Reading an antibody interface on a shikimate kinase, one mutant at a time

The surface this binder covers is a cluster of helices with loops at its edge, greasy in the middle and ringed by polar and charged side chains. It belongs to a protein from Neisseriaceae annotated as shikimate kinase, and the sequence shown may be one domain of it. The binder is an antibody Fv, with a heavy chain (HC) and a light chain (LC). Residues are counted straight along each chain. Every structure and every verdict on binding here is a computer prediction, and none has been tested at the bench.

Target: MEHAERASSLLKLISHPHRLMILCLLAQSERNVTEIVNIIGINQTAVSNHLAKLRAKGVVDYTRYHRILQYRITSPEIFNLLEAMCQVYCATDREAKQ

Starting binder: VH: QVQLQESGPGLVKPSETLSLTCTVSGGSISFGSWSWVRQPPGKGLEWIGYIIVMVKTNYNPSLKSRLTISVDMSKSQFSLTLSSATAADTAVYYCARLRQSGGIHALDYWGQGTLVTVSS VL: DIVMTQSPLSLPVTPGEPASISCRSSQSLLDSNGNNVLAWYLQKPGQSPQLLIYLASNRFSGVPDRFSGSGSGTDFTLKISRVEAEDVGVYYCMQNLNNRITFGQGTRLEIK

Predicted starting complex, target first:
Amino acid sequence: MEHAERASSLLKLISHPHRLMILCLLAQSERNVTEIVNIIGINQTAVSNHLAKLRAKGVVDYTRYHRILQYRITSPEIFNLLEAMCQVYCATDREAKQ
Amino acid sequence: QVQLQESGPGLVKPSETLSLTCTVSGGSISFGSWSWVRQPPGKGLEWIGYIIVMVKTNYNPSLKSRLTISVDMSKSQFSLTLSSATAADTAVYYCARLRQSGGIHALDYWGQGTLVTVSS
Amino acid sequence: DIVMTQSPLSLPVTPGEPASISCRSSQSLLDSNGNNVLAWYLQKPGQSPQLLIYLASNRFSGVPDRFSGSGSGTDFTLKISRVEAEDVGVYYCMQNLNNRITFGQGTRLEIK
Repeated sequence: MEHAERASSLLKLISHPHRLMILCLLAQSERNVTEIVNIIGINQTAVSNHLAKLRAKGVVDYTRYHRILQYRITSPEIFNLLEAMCQVYCATDREAKQ
Repeated sequence: QVQLQESGPGLVKPSETLSLTCTVSGGSISFGSWSWVRQPPGKGLEWIGYIIVMVKTNYNPSLKSRLTISVDMSKSQFSLTLSSATAADTAVYYCARLRQSGGIHALDYWGQGTLVTVSS
Repeated sequence: DIVMTQSPLSLPVTPGEPASISCRSSQSLLDSNGNNVLAWYLQKPGQSPQLLIYLASNRFSGVPDRFSGSGSGTDFTLKISRVEAEDVGVYYCMQNLNNRITFGQGTRLEIK
């Protein structure tokens, strides 16, 4: 039961398309809000709110460089889940030939 | 250490589709940013496009209408297709890793390149 | 598109002497974090390009300290303090500021 509840909570975090995209960017490297905004193309307040929600759940955190916060993934569970999702999603796109 | 290797046909007929694959080894292709660059013989470098896995693709506008970049996670490969090939597409094609972070913002590792000739 | 203009296009040098290559962009390469998003590459004869300098002034791993980059905004310079025979090739500057990578036209460095 406890493992199922924990997994369900993580899946709810990534069920939002923009949060999934943010997490995939952070899985690649640390990023600040401006870098995320420029890539995803949603406003800064929306990006900051998504990051706050992810941080409140212990999935991301940041390191401060002067006035810039560089976010990173801190949850190994989320990182592994994202990787599995990427493999399934990309494999499905390729398997259309079968 | 990430290594990249291009593969595909060296000769493409005009009007047909140019297709290349880049195999990534020594590192994970998952969550990466992967780029294609070409160089016509005796000329400079031209960026083709890149993919940020699960996020987006960015294409050179001059090629965008003919261009697809995609990833196959199970084979650790990313691919380029360029439809309606012409002689102007004759070039050495490179794949490269794009780093887009506060530390680097550049193509840090490159494949060896493969020549593709578009000719009858 | 951000146009990248290099000078000179051909640079003959004597081994042991310094070399300097200029790159000028059609608009500022300074990002909102205060970084100049400019890289330098060397393509040795018969080889792939290799990264030398990123963010205008930082040497990539394994690049000898005789290579240095400087500049800001629209004007950038690559310097080689003492040219060696292995430095022969074509040098390119590249910008990646706006998700639209563009290269300079290249500078061919040759031993005189």

In the starting model, HC F31 in the first heavy loop lies against target C24, A27, Q28, F79, L82, E83 and C86, and its backbone hydrogen-bonds to Q28. HC S33 also hydrogen-bonds to Q28. In the second heavy loop, I52 rests on target I39, M54 on C24 and C86, and V55 on M21 and L25. HC Q100, in the third heavy loop, makes a backbone hydrogen bond to target R31. On the light side, LC N33 hydrogen-bonds to target N32 and touches I68. This design is the first incumbent, and each mutant below is compared with the incumbent of its moment.

The first mutant carries HC S30K and HC K56V. S30 only grazes target E83 and Q87, while K56 hydrogen-bonds to the backbone of I39 and lies against it. Relative to the incumbent, S30K with K56V makes the binder a better predicted binder of the target. K30 now forms a salt bridge with E83, and V56 just brushes I39. The new pairing of opposite charges is a plausible reason, though the two edits are not separated. This mutant becomes the incumbent.

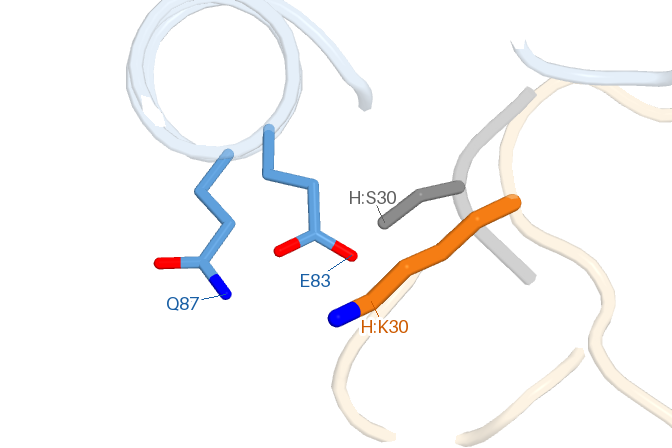
HC S30K near target E83 and Q87, with the old side chain in gray, the new one in orange and the target in blue. Only one of the repeated predictions is pictured each time, with dashes for its possible hydrogen bonds; only those that persist from model to model count as bonds in the text.

Next come two edits in the first light loop, LC D31L and LC S32N. D31 lies against target T34, and S32 hydrogen-bonds to the same threonine. Looking at D31L and S32N, the predicted binding verdict is unfavorable. L31 merely skims N38 and N32 has no lasting contact, so the polar hold on T34 is probably missed. New hydrogen bonds from the HC G103 backbone to E35, and from LC N99 to the backbone of I39, do not make up for it. The incumbent stays.

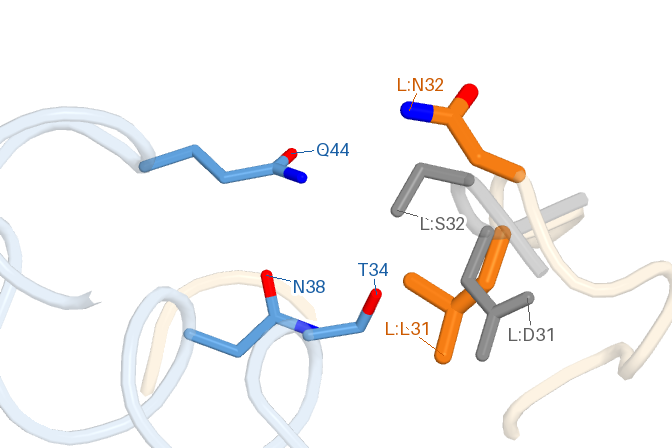
LC D31L and LC S32N near target T34, N38 and Q44.

Another mutant combines HC F31D, HC V56I, LC S32L and LC G34S. F31 has the broad contact described above, V56 brushes I39, S32 hydrogen-bonds to T34, and G34 touches nothing on the target. Within the binder, these four changes together are predicted to decrease its affinity for the target. D31 only grazes Q28, while I56 reaches M21 and L32 rests on T34 and Q44. Elsewhere, HC K30 gains a backbone hydrogen bond to Q28, V55 reaches C24, and D72 pairs with R94. A small charged aspartate is likely a poor stand-in for an aromatic ring on a greasy patch, but four edits share the result. The incumbent stays.

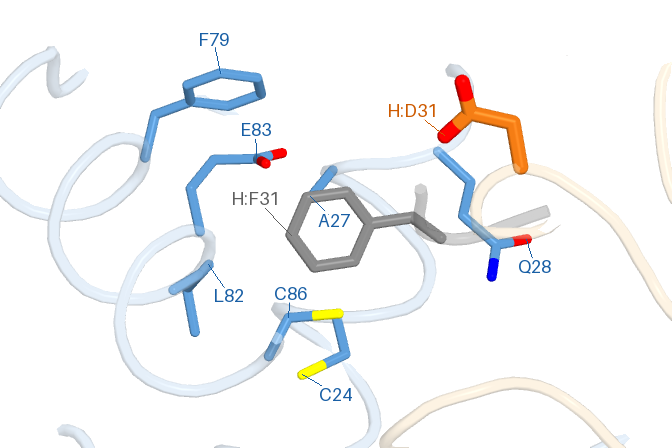
HC F31D near target C24, A27, Q28, F79, L82, E83 and C86.

HC K30H and HC I51N follow. K30 holds its salt bridge with target E83, and I51 has no lasting target contact. What K30H with I51N produces, where the target is concerned, is weaker predicted binding. H30 still lies against E83 but the salt bridge is gone, and N51 touches nothing. Histidine is often uncharged, so a weaker attraction to the glutamate is a reasonable guess. The incumbent stays.

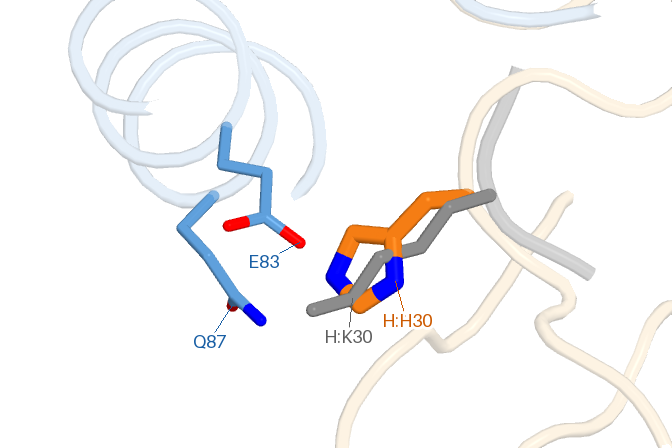
HC K30H near target E83 and Q87.

The next mutant has HC M54I and HC S101R. M54 rests on target C24, M85, C86 and Y89. S101 hydrogen-bonds to S29 and touches R31. Relative to the incumbent, M54I with S101R makes the binder a poorer predicted binder of the target. I54 meets L20, C24 and C86 but no longer M85 or Y89, R101 lies against S29 without the hydrogen bond, and HC F31 loses C24. Isoleucine is shorter than methionine, which may explain the narrower contact. The incumbent stays.

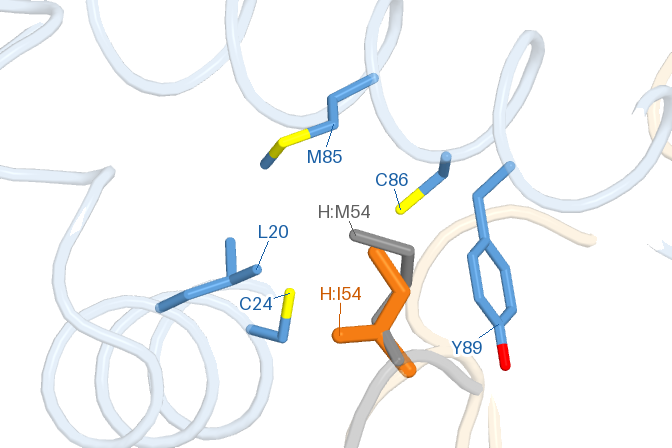
HC M54I near target L20, C24, M85, C86 and Y89.

Four edits come together here: HC T57I, HC G103A, LC S32Y and LC N33L. T57 has no lasting contact, G103 grazes E35, S32 hydrogen-bonds to T34, and N33 hydrogen-bonds to N32 and T34 while touching I68. Looking at this set, the predicted binding verdict is unfavorable. Y32 rests on T34 and L33 on I68, but neither makes a hydrogen bond, and I57 and A103 touch nothing. HC V55 gains C24 and D72 pairs with R94. Leucine cannot replace asparagine's hydrogen bonds, a likely part of the loss. The incumbent stays.

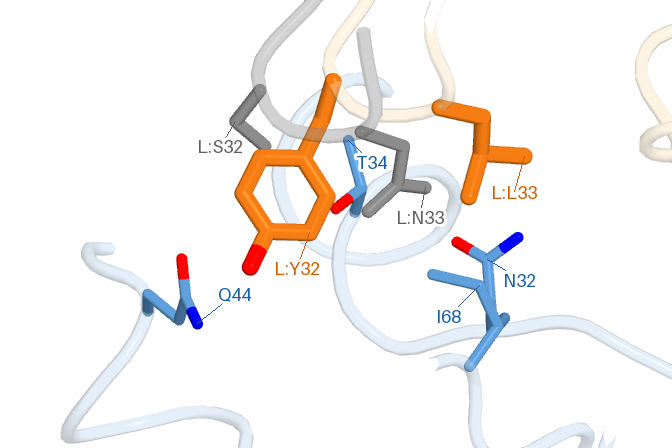
LC N33L and LC S32Y near target N32, T34, Q44 and I68.

Now HC K30S, HC Q100N, HC G102S and HC G103K. K30 bridges to E83. Q100 makes its backbone hydrogen bond to R31 and touches I39, G102 makes a backbone hydrogen bond to E35, and G103 grazes E35. Within the binder, these four changes are predicted to increase its affinity for the target. The modelled pose shifts. S30 hydrogen-bonds to E83, N100 keeps the backbone bond to R31, S102 adds a side-chain hydrogen bond to E35, and K103 forms a salt bridge with E30. LC N33 loses its bond to T34. The new polar and charged partners near two glutamates probably help, but no single edit can claim the gain. This mutant becomes the incumbent.

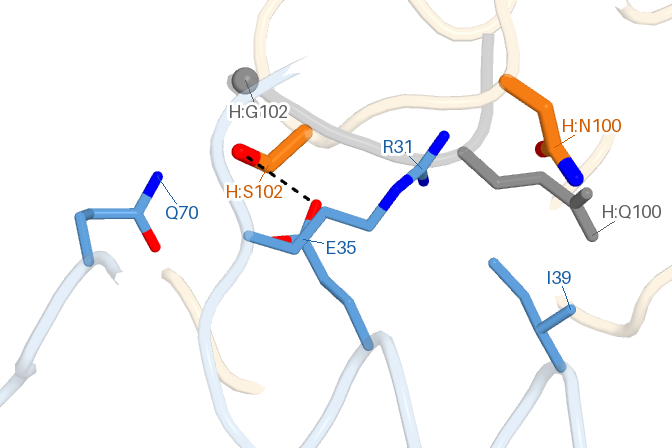
HC Q100N and HC G102S near target R31, E35, I39 and Q70.

The following mutant joins HC S30T, HC G32K, HC M54F and HC S101I. S30 hydrogen-bonds to E83, G32 grazes Q28, M54 rests on C24, C86 and Y89, and S101 skims S29, R31 and E35. What this combination produces, where the target is concerned, is weaker predicted binding. F54 touches the same three residues as before, and I101 rests on S29. T30 has no lasting contact, K32 still only grazes Q28, and HC F31 loses its backbone bond to Q28 while gaining C86. LC N33 gains a hydrogen bond to E35. The two lost hydrogen bonds in the first heavy loop may outweigh the gains. The incumbent stays.

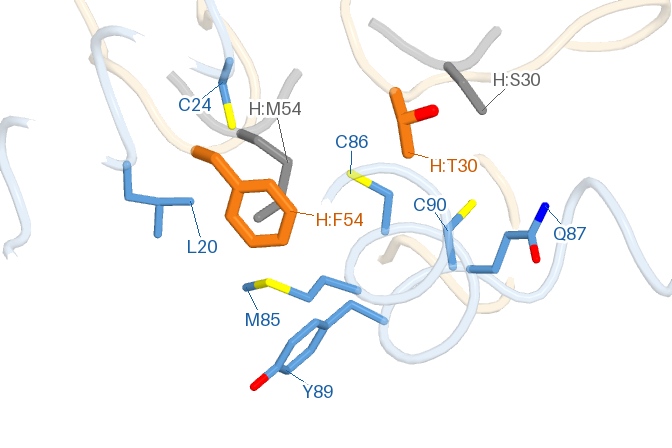
HC M54F and HC S30T near target L20, C24, M85, C86, Q87, Y89 and C90.

HC F31D returns, this time with LC N99Y. F31 lies against A27, Q28, L82 and E83, with its backbone bonded to Q28, and N99 hydrogen-bonds to the backbone of N38. Relative to the incumbent, F31D with N99Y makes the binder a far poorer predicted binder of the target. The model cannot place the mutant reliably, so there are no new contacts to read. Putting a charge where an aromatic ring meets greasy residues is a likely contributor, though N99Y may share the blame. The incumbent stays.

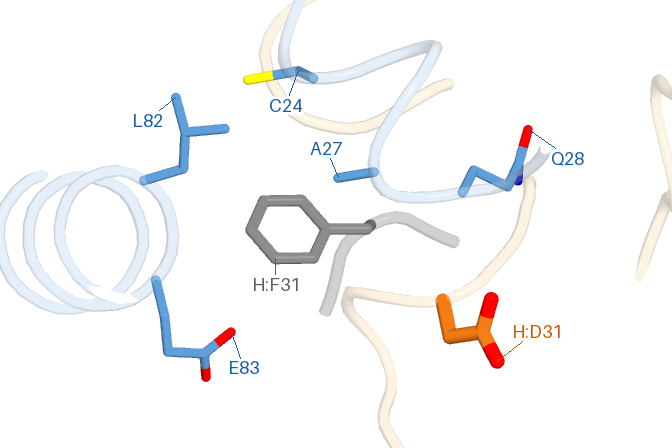
HC F31D, laid onto the earlier design's pose, near target C24, A27, Q28, L82 and E83.

Another four edits are HC K103G, HC H105N, LC S32L and LC R100T. K103 pairs with E30, H105 grazes E35, S32 lies against T34, and R100 touches nothing on the target. Looking at this set, the predicted binding verdict is neutral. G103 only skims E35, L32 still rests on T34, and N105 and T100 have no lasting contact. HC G32 gains a backbone hydrogen bond to Q28, which may offset the lost salt bridge. With no predicted gain, the incumbent stays.

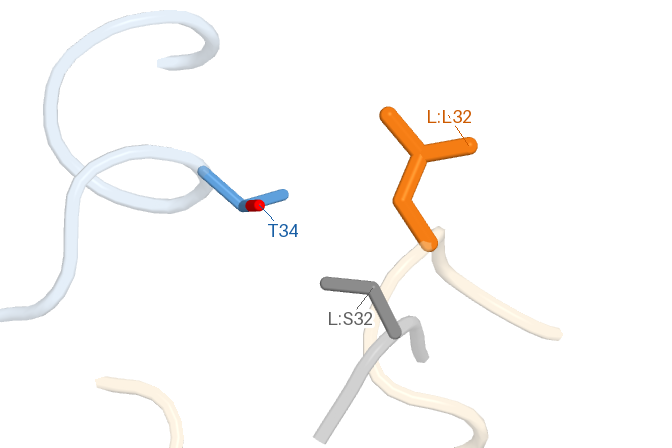
LC S32L near target T34.

The next mutant has HC F31W, HC N100D, HC S101D and LC N33F. F31 and N100 keep the contacts already described, S101 skims S29, R31 and E35, and N33 hydrogen-bonds to N32 and touches I68. Within the binder, these changes are predicted to decrease its affinity for the target by a large margin. W31 covers the same four residues and hydrogen-bonds to E83, D100 keeps the backbone bond to R31, and D101 changes little. F33 holds I68 but not N32, and HC K103 loses E30. Those two polar losses point the right way, yet the contacts do not fully explain so large a drop. The incumbent stays.

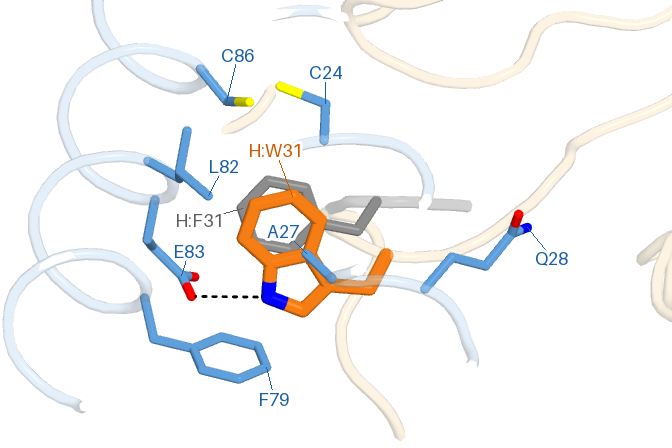
HC F31W near target C24, A27, Q28, F79, L82, E83 and C86.

HC V55G and HC S102K come as a pair. V55 rests on M21, C24 and L25, and S102 makes backbone and side-chain hydrogen bonds to E35. What V55G with S102K produces, where the target is concerned, is far weaker predicted binding. The mutant has no trustworthy placement. Glycine offers no side chain to cover the greasy residues, which is a probable factor, but S102K is not tested apart from it. The incumbent stays.

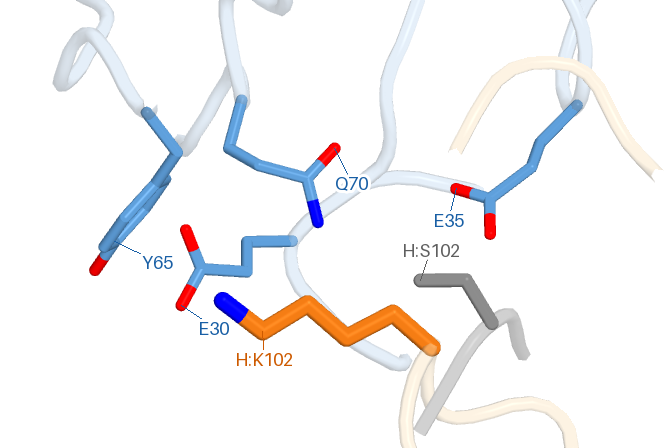
HC S102K near target E30, E35, Y65 and Q70.

HC I52V and LC N99R are next. I52 rests on target L25, and N99 hydrogen-bonds to the backbone of N38. Relative to the incumbent, I52V with N99R makes the binder a poorer predicted binder of the target. V52 only brushes L25, while R99 keeps the bond to N38. HC S33 loses Q28 and K103 loses E30. Valine is smaller than isoleucine, so thinner greasy contact may contribute. The incumbent stays.

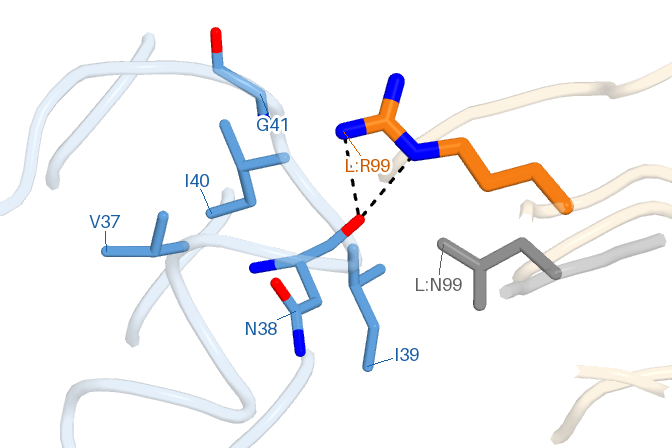
LC N99R near target V37, N38, I39, I40 and G41.

This mutant carries HC S33T and LC N96S. S33 hydrogen-bonds to Q28, and N96 has no lasting target contact. Looking at S33T and N96S, the predicted binding verdict is favorable. T33 keeps the bond to Q28 and S96 still touches nothing, so the contacts do not account for the gain. This mutant becomes the incumbent.

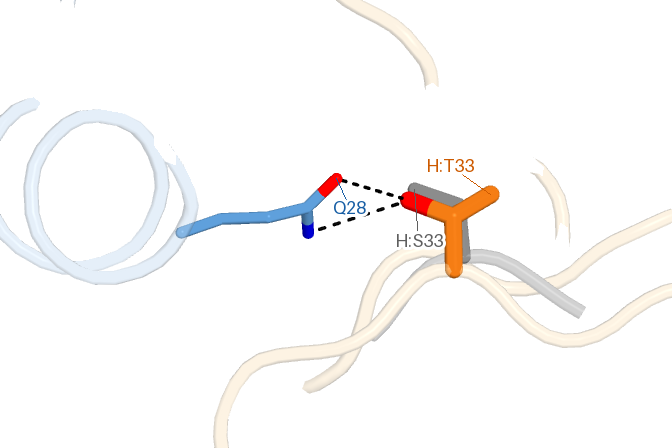
HC S33T near target Q28.

HC S102D and HC K103G follow. S102 makes a backbone hydrogen bond to E35 and side-chain bonds to E35 and Q70, and K103 lies against E30 in a salt bridge. Within the binder, S102D with K103G is predicted to decrease its affinity for the target. Neither new residue has a lasting contact. HC N100 trades its backbone bond to R31 for a hydrogen bond to Q28, LC S32 bonds to N32, and LC D31 ends up near the like-charged E35. Adding a negative charge and removing a positive one beside glutamates is a likely reason. The incumbent stays.

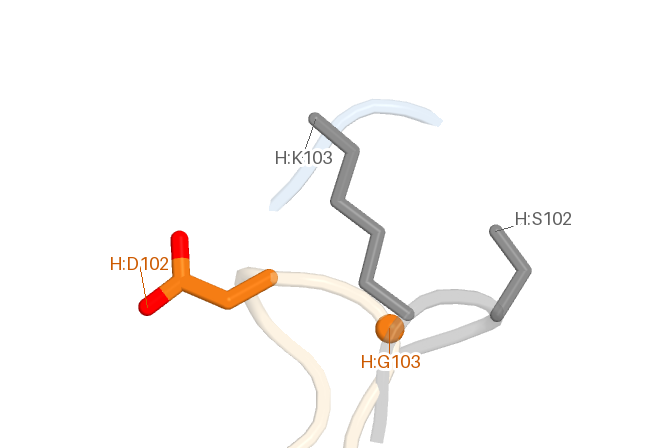
HC S102D and HC K103G, with the old binder laid onto the new pose and no target residue close enough to be drawn.

HC V56K and HC K103G make the next mutant. V56 brushes I39, and K103 holds E30. What V56K with K103G produces, where the target is concerned, is weaker predicted binding. K56 hydrogen-bonds to the backbone of I39 and lies against it, but G103 touches nothing and HC S102 loses both kinds of bond to E35. The lost charge pair with E30 probably matters here. The incumbent stays.

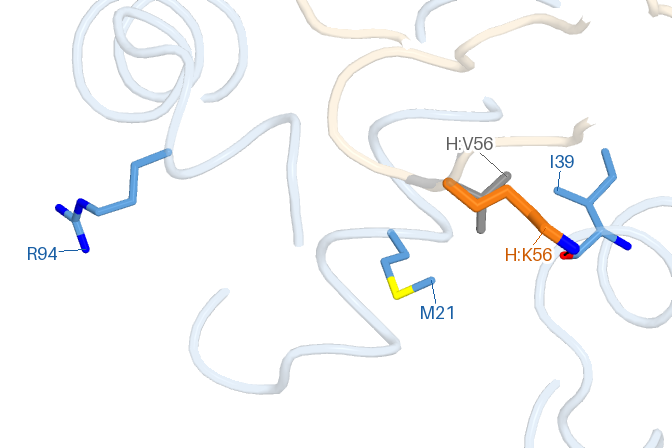
HC V56K near target M21, I39 and R94.

Then HC S28R, HC V55R, HC S101G and LC N33R. S28 grazes E83, V55 rests on M21 and L25, S101 skims S29, R31 and E35, and N33 hydrogen-bonds to N32. Relative to the incumbent, this set makes the binder a far poorer predicted binder of the target. No contacts can be read with confidence. A charged arginine in place of valine on a greasy spot is a likely problem, though four edits are mixed. The incumbent stays.

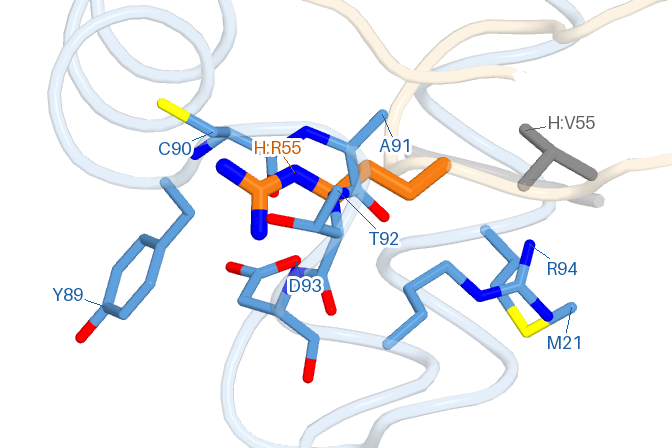
HC V55R, laid onto the earlier design's pose, near target M21, Y89, C90, A91, T92, D93 and R94.

One more mutant has HC G32R, HC I51V, HC V55P and HC Y59N. G32 grazes Q28, V55 rests on M21 and L25, and I51 and Y59 have no lasting contact. Looking at this set, the predicted binding verdict is strongly unfavorable. Again the placement is too uncertain to read. Proline is rigid and may not suit this loop, but the other edits could contribute. The incumbent stays.

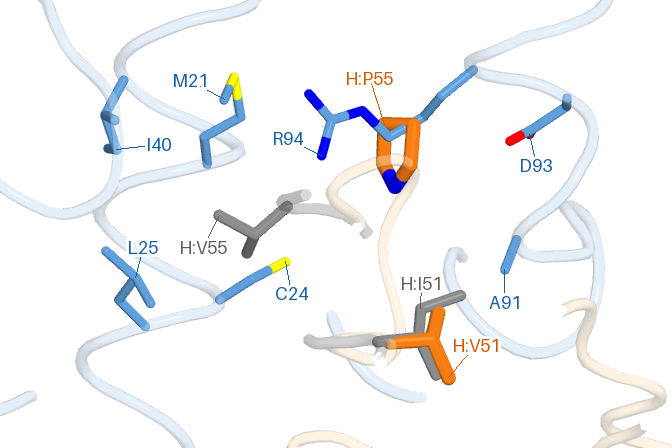
HC V55P and HC I51V, laid onto the earlier design's pose, near target M21, C24, L25, I40, A91, D93 and R94.

The overall best is therefore the mutant that brought in HC S33T and LC N96S. It also carries HC K56V, Q100N, G102S and G103K, while HC position 30 is back to serine. It is predicted to bind far better than the starting design, with moderate confidence in its modelled interface.

Final binder: VH: QVQLQESGPGLVKPSETLSLTCTVSGGSISFGTWSWVRQPPGKGLEWIGYIIVMVVTNYNPSLKSRLTISVDMSKSQFSLTLSSATAADTAVYYCARLRNSSKIHALDYWGQGTLVTVSS VL: DIVMTQSPLSLPVTPGEPASISCRSSQSLLDSNGNNVLAWYLQKPGQSPQLLIYLASNRFSGVPDRFSGSGSGTDFTLKISRVEAEDVGVYYCMQSLNNRITFGQGTRLEIK

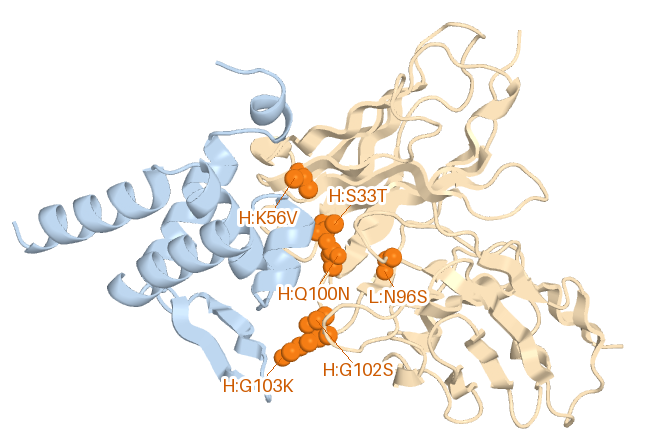
The whole final complex, target pale blue and binder pale orange, with the side chains that differ from the start as orange spheres.

What does this target want from a binder? The predictions favor a greasy core from the heavy chain. Position 31 does best as phenylalanine, against A27, L82 and their neighbors: aspartate fares badly in both mutants that carry it, and tryptophan does no better in its one mixed test. Position 55 favors valine over M21 and L25, since glycine, arginine and proline each appear in a mutant predicted to be far worse. Methionine at 54 and isoleucine at 52 also look worth keeping, on thinner evidence.

Around that core, the predictions favor polar and positive partners. Serine at HC 102 suits E35 and Q70, while aspartate and lysine there both sit in poorer mutants. Lysine at HC 103 can pair with E30, but its value is less certain, because one mutant without it ranks level. At HC 30, lysine and serine each appear in a predicted improvement and both can reach E83. A small hydroxyl residue at HC 33 keeps Q28.

On the light chain, asparagine at 33 reaches N32, and leucine, phenylalanine and arginine there all come with predicted losses. Asparagine at 99 holds the backbone of N38, and neither tyrosine nor arginine improves on it. What to avoid, as far as these predictions go, is charge in the greasy center, extra negative charge beside E30 and E35, and the loss of side chains that cover M21 and L25. Most of these edits were tried in company, so each lesson is a lead to test singly.